Engineer: The target is a copper-binding protein, possibly just one domain of it. Its sequence is: MLRSAGLGLAGAVAGCSGSSNGDGSGGETSGDGWAGGTNVAMTDSLKFEPETLTVNVGDTVTWKTVDSVAHSVTAYEEKLPDGAAYFASGGFDSESAARGAYPEGSVGADETYSHTFETAGEFPYFCIPHESGMRGTIVVE

The starting design is an 80-residue minibinder: SEEERKKYLEIYKGMGPETRKILIDYQKNGDFSPKDYLFFFVSLEGKSPKEYRELQKEDPEKFKELVKEMAEFMLDLANQ

A model of the two together, with the target as the first chain:
Amino acid sequence: MLRSAGLGLAGAVAGCSGSSNGDGSGGETSGDGWAGGTNVAMTDSLKFEPETLTVNVGDTVTWKTVDSVAHSVTAYEEKLPDGAAYFASGGFDSESAARGAYPEGSVGADETYSHTFETAGEFPYFCIPHESGMRGTIVVE
Amino acid sequence: SEEERKKYLEIYKGMGPETRKILIDYQKNGDFSPKDYLFFFVSLEGKSPKEYRELQKEDPEKFKELVKEMAEFMLDLANQ
């Protein structure tokens, strides 16, 4: 018996105020509607979709929480290519800062986080609260 | 419901180390630290963290009660 009614005070259906009008990605199906190109969906299945995304140097990747569970985007600092900029939703400069400040940096329903990749290499990352099952990789060529 | 039960069990199985530590500490102590209430709630519910921070400030007792109920439900599922 789960209860969310007591927190429904903000039960305004403000979820559609996010700028989710990017029609280049296709329909509203989870993952299919947002995932693809340089977009990654973060889902109630606690996954990054696609789990691995290949982009080119200079591309901007946008993560969106497409369902109801909030997530985060947090790079594994010690696994990044030498000289690469660190990235984490919320704008933290290190993995320890991101982990320590969470839930700051959480990406809520219909919200997005973007990062522009200027260094080639493999960029493994994860979601802080769901790290055991929610990891991904951006491959920058 | 059965769908809600499955959801929380999957979240329990996929918890990161920070989330797992918070739940373990709750199980030992019967409570959360103030920071951990928001952390744990946001890990399970996907509303904006700003919305939940406001609720925590406006009605901290109700927020605490809800988070504890969520934790107890998750622990009950995990201990079956």

Where is the site?

Analyst: It spans the target's glycine-rich N-terminal stretch and several loops, including Ser68 to Ala70, Tyr102 to Glu104 and Ile128 to Gly133. All structures and binding effects here are computed estimates, untested by experiment.

Engineer: Sort the binder mutant Glu4→Ala/Met15→Val into one of three bins: stronger binder, weaker binder, or no change.

Analyst: Weaker binder, by prediction. It removes a charge from helix 1 and puts a branched side chain in the following loop. Neither it nor the starting design docks convincingly, so contacts can't explain the difference.

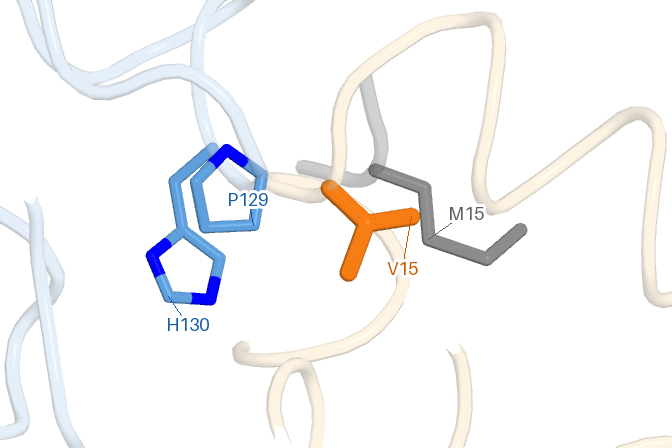
Met15→Val near target Pro129 and His130, with the old binder laid onto the new pose, the old side chain gray, the new one orange and target residues blue. Dashes in these pictures mark polar contacts in a single prediction; the description keeps to bonds found in a majority of the models.

Engineer: What happens to binding in the Gly16→Ser/Glu51→Asp mutant?

Analyst: It likely goes down. A binder loop loses a flexible glycine and an acid in helix 4 gets shorter, with no reliable pose to show which matters.

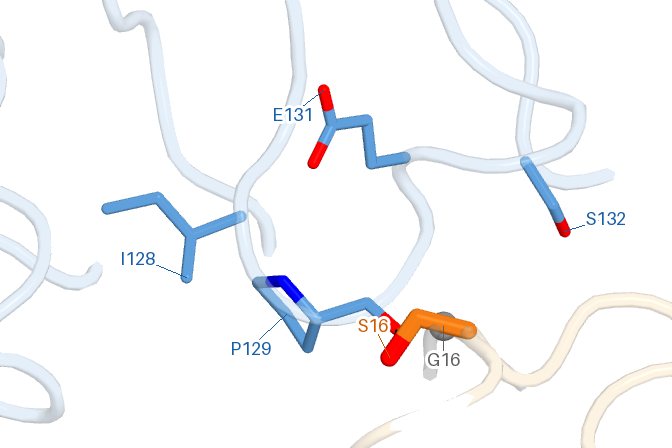
Gly16→Ser near target Pro129 and Glu131, with the old binder laid onto the new pose.

Engineer: Is Glu4→Asp/Phe39→Ile something I'd regret ordering, binding-wise?

Analyst: Probably; predicted binding gets worse. The edits shorten an acid in helix 1 and remove an aromatic ring from helix 3. The placement is still too uncertain to interpret.

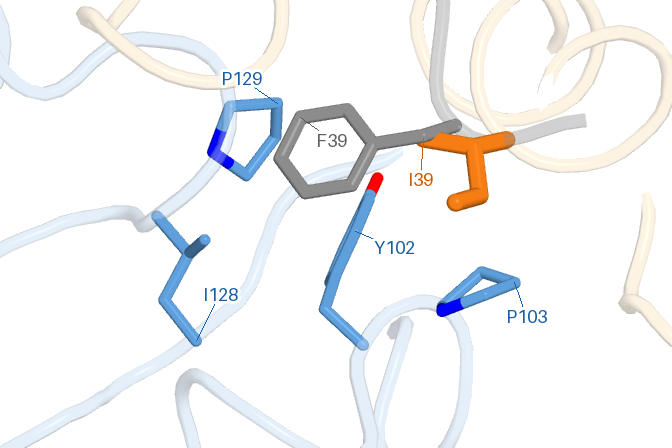
Phe39→Ile near target Tyr102, Pro103 and Ile128.

Engineer: Which bin for Leu38→Val: stronger, weaker, or no change?

Analyst: No change is predicted. A smaller hydrophobic side chain in helix 3 leaves the docking unresolved, and the starting design remains the parent sequence.

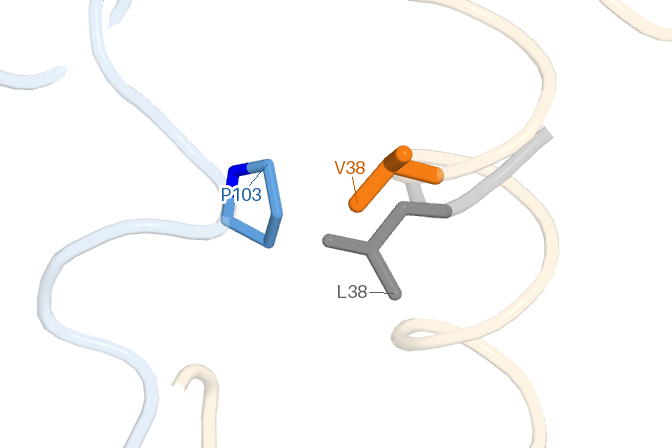
Leu38→Val near target Pro103.

Engineer: What happens to binding with Glu18→Ser/Leu66→Trp?

Analyst: It likely goes down. Binder helix 2 loses a charge and helix 5 gains a bulky ring, but there are no trustworthy contacts to supply a reason.

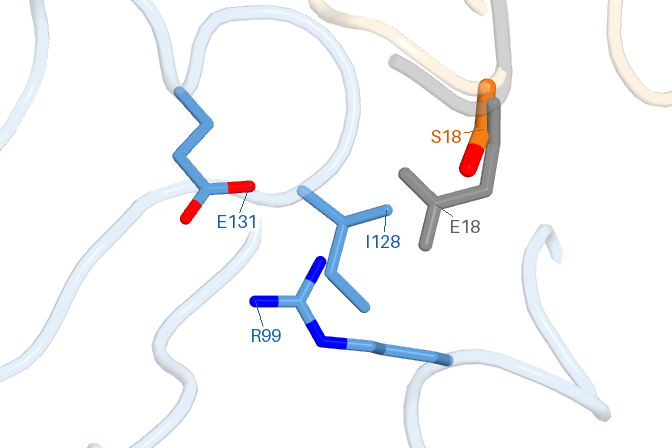
Glu18→Ser near target Arg99, Ile128 and Glu131.

Engineer: Would I regret ordering Pro49→Leu/Leu66→Glu?

Analyst: No, it improves predicted binding, and a credible pose appears. Leu49 in binder helix 4 rests against target Pro103 and Glu104, while Glu66 in helix 5 meets target Leu7. Leucine may offer more nonpolar reach than proline, though neither edit can be credited alone. This becomes the parent sequence.

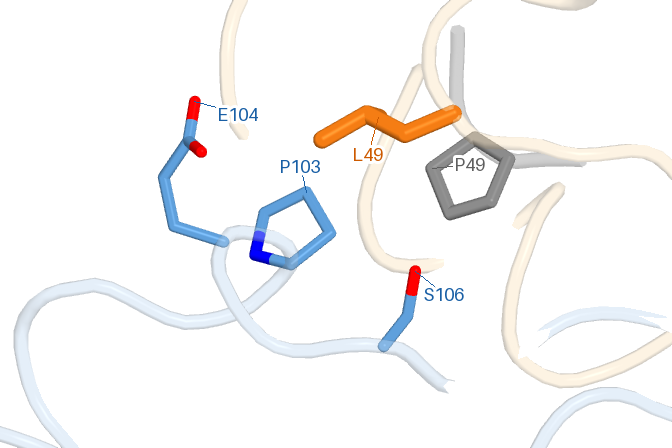
Pro49→Leu near target Pro103, Glu104 and Ser106.

Engineer: Sort Glu4→Ile/Val42→Phe/Glu66→Met: stronger, weaker, or no change.

Analyst: About the same, as modelled. Binder position 4 loses a salt bridge to target Arg3, and position 66 lets go of target Leu7. In helix 3, Phe42 keeps valine's contacts with target Tyr102 and Pro103 and adds a backbone hydrogen bond to that tyrosine. Gains and losses may cancel, and the parent sequence stays.

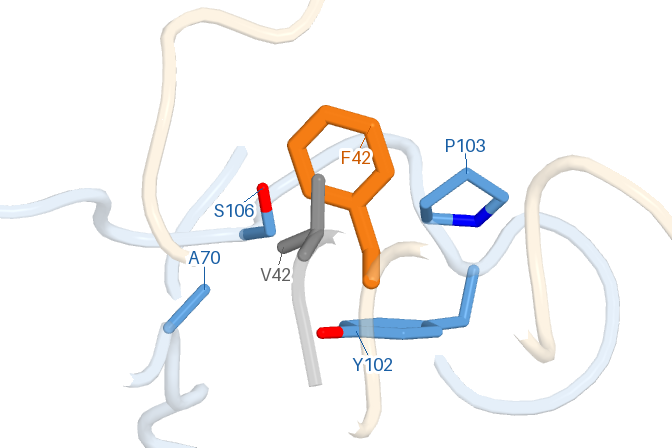
Val42→Phe near target Tyr102 and Pro103.

Engineer: What happens to binding with Lys35→Leu/Val42→Phe?

Analyst: It likely goes down, and the pose becomes uncertain. Lys35 in binder helix 3 donates a hydrogen bond to the backbone of target Gly100, which leucine's side chain cannot do. That may be the cost, although the bulkier Phe42 could contribute.

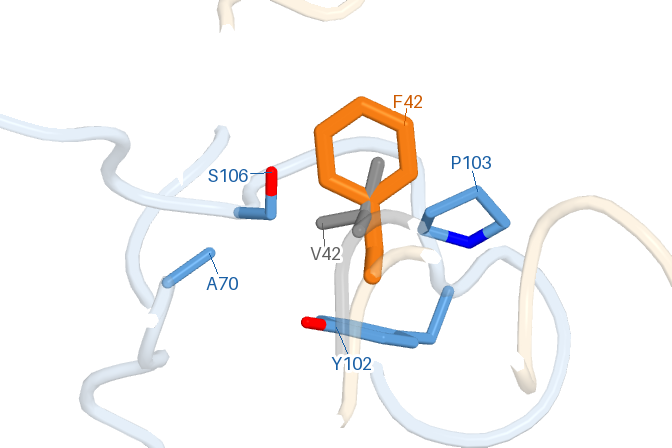
Val42→Phe with target Ala70, Tyr102, Pro103 and Ser106.

Engineer: Is Gly14→Ser an order I'd regret?

Analyst: No, binding is expected to improve. At the end of binder helix 1, glycine makes a backbone hydrogen bond with target Ser132. Serine keeps it, adds one with the backbone of target Glu131 and nestles against target His130. A small side chain seems to seat this loop better. Ser14 is carried forward.

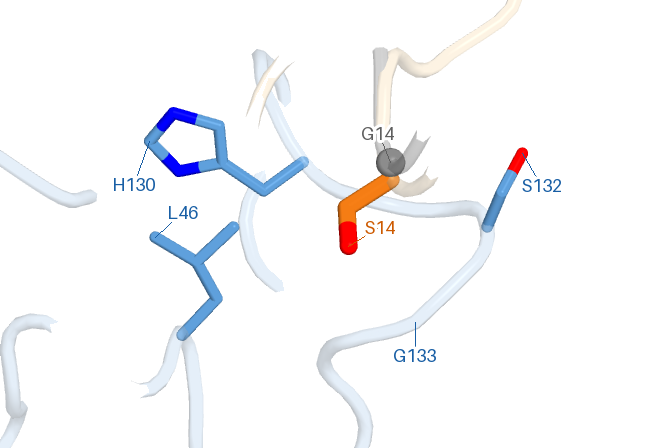
Gly14→Ser near target His130 and Ser132.

Engineer: Which bin for Ser14→His/Gly46→Tyr?

Analyst: Weaker binder, by prediction. His14 reaches target Leu46 and Gly133 but loses the bond to target Glu131. The binder's loop residue Gly46 pairs with the backbones of target Ser68 and Ala109, whereas tyrosine only grazes the surface. The pose shifts, suggesting that added bulk disturbs close backbone pairing.

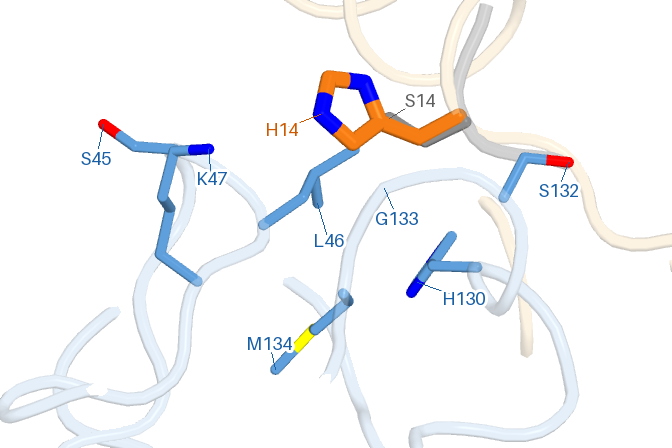
Ser14→His near target Leu46, His130 and Gly133.

Engineer: What happens to binding with Phe39→Trp/Arg53→Phe?

Analyst: It likely falls sharply, and no dependable pose remains. In the parent sequence, Phe39 lies against target Tyr102, Pro103 and Ile128, and Arg53 in helix 4 forms a salt bridge with target Glu104. Phenylalanine cannot replace that charge pair, and tryptophan may be too large.

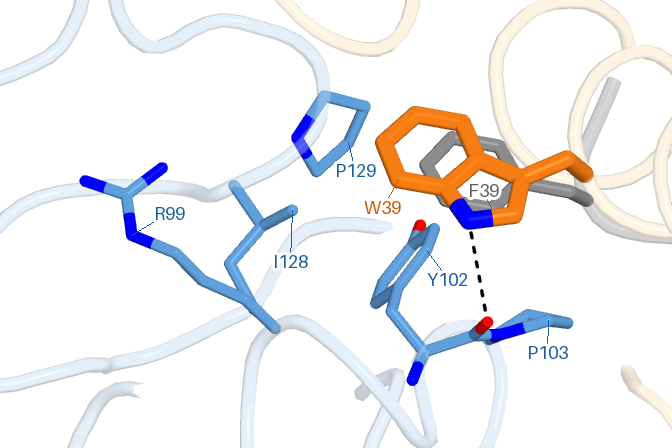
Phe39→Trp near target Tyr102, Pro103 and Ile128.

Engineer: Would I regret ordering Gly16→Ser on its own?

Analyst: Probably; predicted binding gets far worse. The binder's Gly16 makes a backbone hydrogen bond with target Pro129, and this edit alone leaves the docking uncertain. The loop probably needs a backbone shape or a close approach that suits glycine.

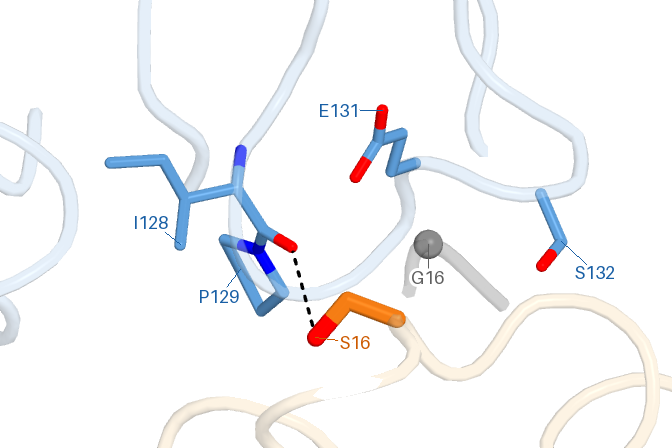
Gly16→Ser near target Ile128, Pro129, Glu131 and Ser132.

Engineer: Sort Ser14→Pro/Leu44→Ser: stronger, weaker, or no change.

Analyst: Much weaker, as modelled, with no reliable placement. Proline lacks an amide hydrogen and restricts the backbone, so it may spoil Ser14's pairing with target Glu131 and Ser132. Leu44 in binder helix 3 only brushes target Val69, but could help hold the binder's fold.

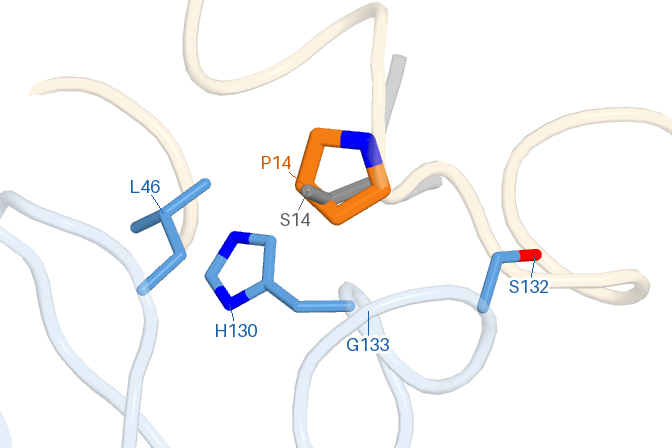
Ser14→Pro near target His130 and Ser132.

Engineer: What happens to binding with Glu4→Trp/Tyr8→Phe/Thr19→Leu?

Analyst: It likely goes up a great deal. In the current parent sequence, Glu4 and Tyr8 in helix 1 have no lasting target contact. Trp4 now covers target Ala12 and Val13 and hydrogen-bonds to the alanine's backbone, while Phe8 joins it at the valine. In helix 2, Leu19 trades threonine's hydrogen bond to the backbone of target Pro129 for packing against that residue. Burying nonpolar surface plausibly explains the gain, though each edit's share is unknown. All three are carried forward.

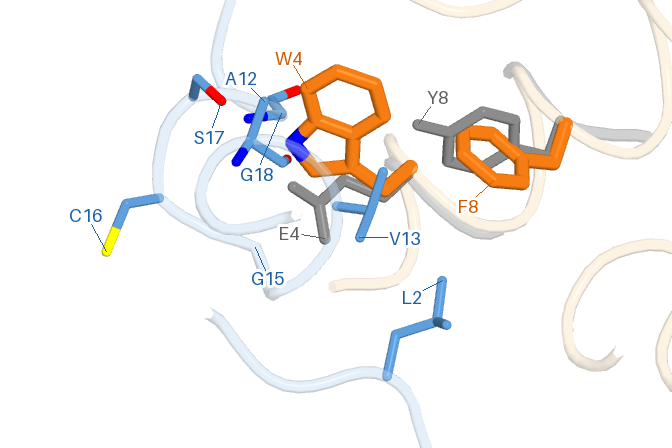
Glu4→Trp/Tyr8→Phe near target Ala12 and Val13, with the old binder laid onto the new pose.

Engineer: Is Glu18→Asp/Glu66→Leu something I'd regret ordering?

Analyst: Probably; computed binding gets worse. Asp18 keeps the salt bridge with target Arg99 and remains near the like charge of target Glu131. Binder Glu66 by now contacts target Ala5 and Leu9 and hydrogen-bonds to the alanine's backbone, while leucine merely skims target Ala12. That loss looks the likelier cause.

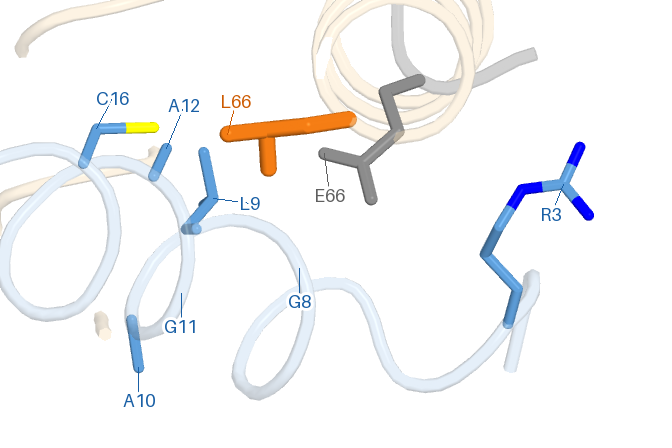
Glu66→Leu near target Leu9 and Ala12.

Engineer: Which bin for Phe39→Arg/Glu45→Ile/Glu66→Ala?

Analyst: A much weaker binder is predicted. Arg39 still contacts target Tyr102 and Pro103, even adding a hydrogen bond. But binder loop position 45 gives up backbone pairing with target Ala70 to touch target Ala14, and Ala66 loses the bond to target Ala5. The pose shifts and helix 1 sheds contacts, so the damage may be spread out.

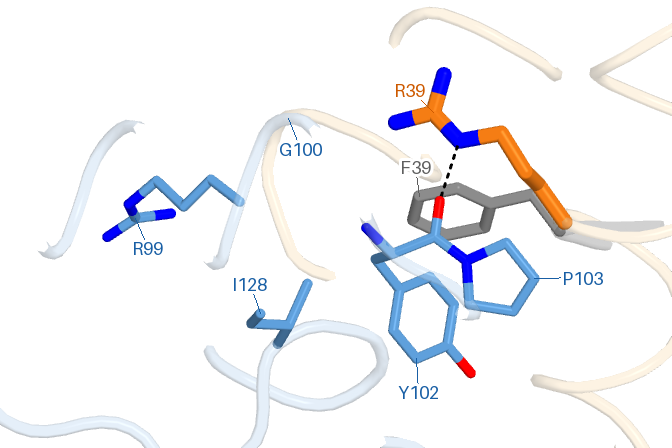
Phe39→Arg near target Arg99, Tyr102 and Pro103.

Engineer: What happens to binding with Gly16→Leu/Glu45→Val?

Analyst: It likely drops steeply, and the docking becomes unclear. The original residues pair with the backbones of target Pro129 and Ala70, respectively. Given the effect of serine alone at binder position 16, losing glycine may be enough.

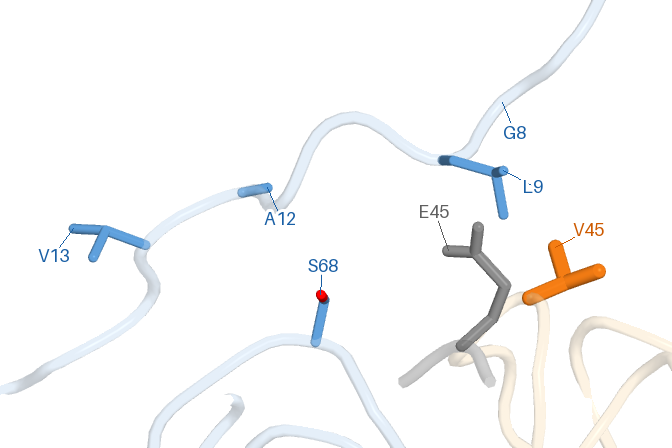
Glu45→Val near target Leu9, Val13 and Ser68.

Engineer: Would I regret ordering Phe8→Asn?

Analyst: Probably; binding is expected to worsen. The binder's Phe8 leans on target Val13, and the smaller, polar asparagine holds no stable contact. This suggests that the ring's hydrophobic packing contributes in its own right.

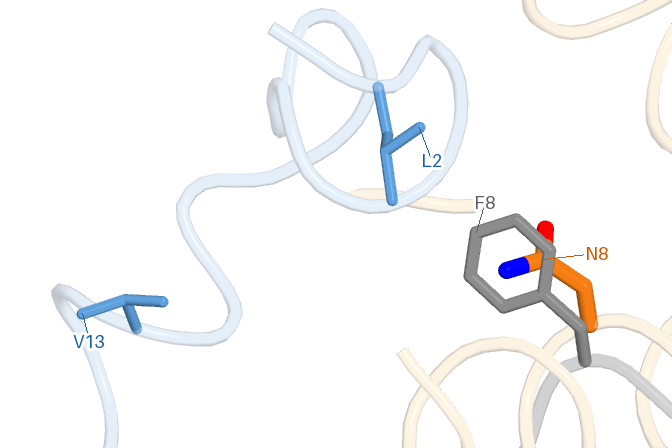
Phe8→Asn near target Leu2 and Val13.

Engineer: Sort Pro17→Asp/Phe73→Ile: stronger, weaker, or no change.

Analyst: Weaker, by prediction. Pro17 in binder helix 2 touches target Glu131, Phe73 in helix 5 touches target Leu2, and both contacts disappear. Aspartate may be repelled by the glutamate, and isoleucine may lack the ring's reach.

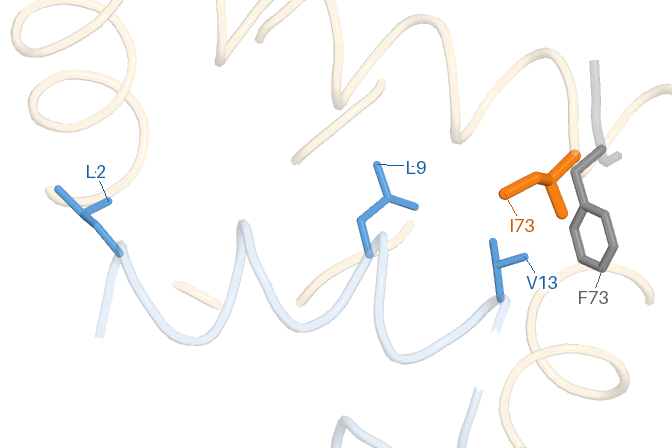
Phe73→Ile near target Leu2, Leu9 and Val13.

Engineer: Which design comes out best overall?

Analyst: The one carrying Glu4→Trp/Tyr8→Phe/Gly14→Ser/Thr19→Leu/Pro49→Leu/Leu66→Glu. It is predicted to bind far better than the start, with a confidently modelled interface. Its sequence is: SEEWRKKFLEIYKSMGPELRKILIDYQKNGDFSPKDYLFFFVSLEGKSLKEYRELQKEDPEKFKEEVKEMAEFMLDLANQ

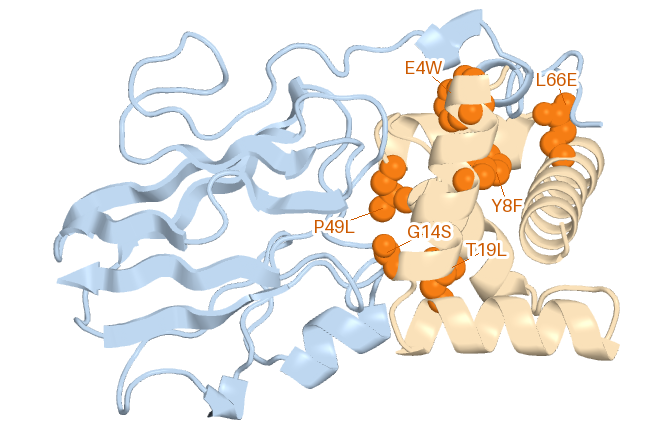
The whole final complex, with the target pale blue, the binder pale orange and side chains that differ from the start as orange spheres.

Engineer: So what does this target want from a binder?

Analyst: The predictions favor close backbone pairing with its loops. Along target Pro129 to Ser132, that means a small serine at binder position 14 and glycine at 16, both supported by single edits. Binder Glu45 and Gly46 pair similarly with target Ala70, Ser68 and Ala109.

They also favor hydrophobic cover: binder Trp4 and Phe8 over target Ala12 and Val13, Leu19 on target Pro129, Phe39 and Leu49 around target Pro103, and Phe73 on target Leu2. Polar links complete the interface, from binder Glu18 to target Arg99, Arg53 to target Glu104, and Glu66 to the backbone of target Ala5. Among these, only Phe8 has support from an isolated edit.

They argue most clearly against replacing binder Gly16, and also against a small polar residue at 8. Combined edits suggest avoiding proline at 14, bulk at 14 and 46, branched hydrophobic residues at 45, and loss of the positive charge at 53.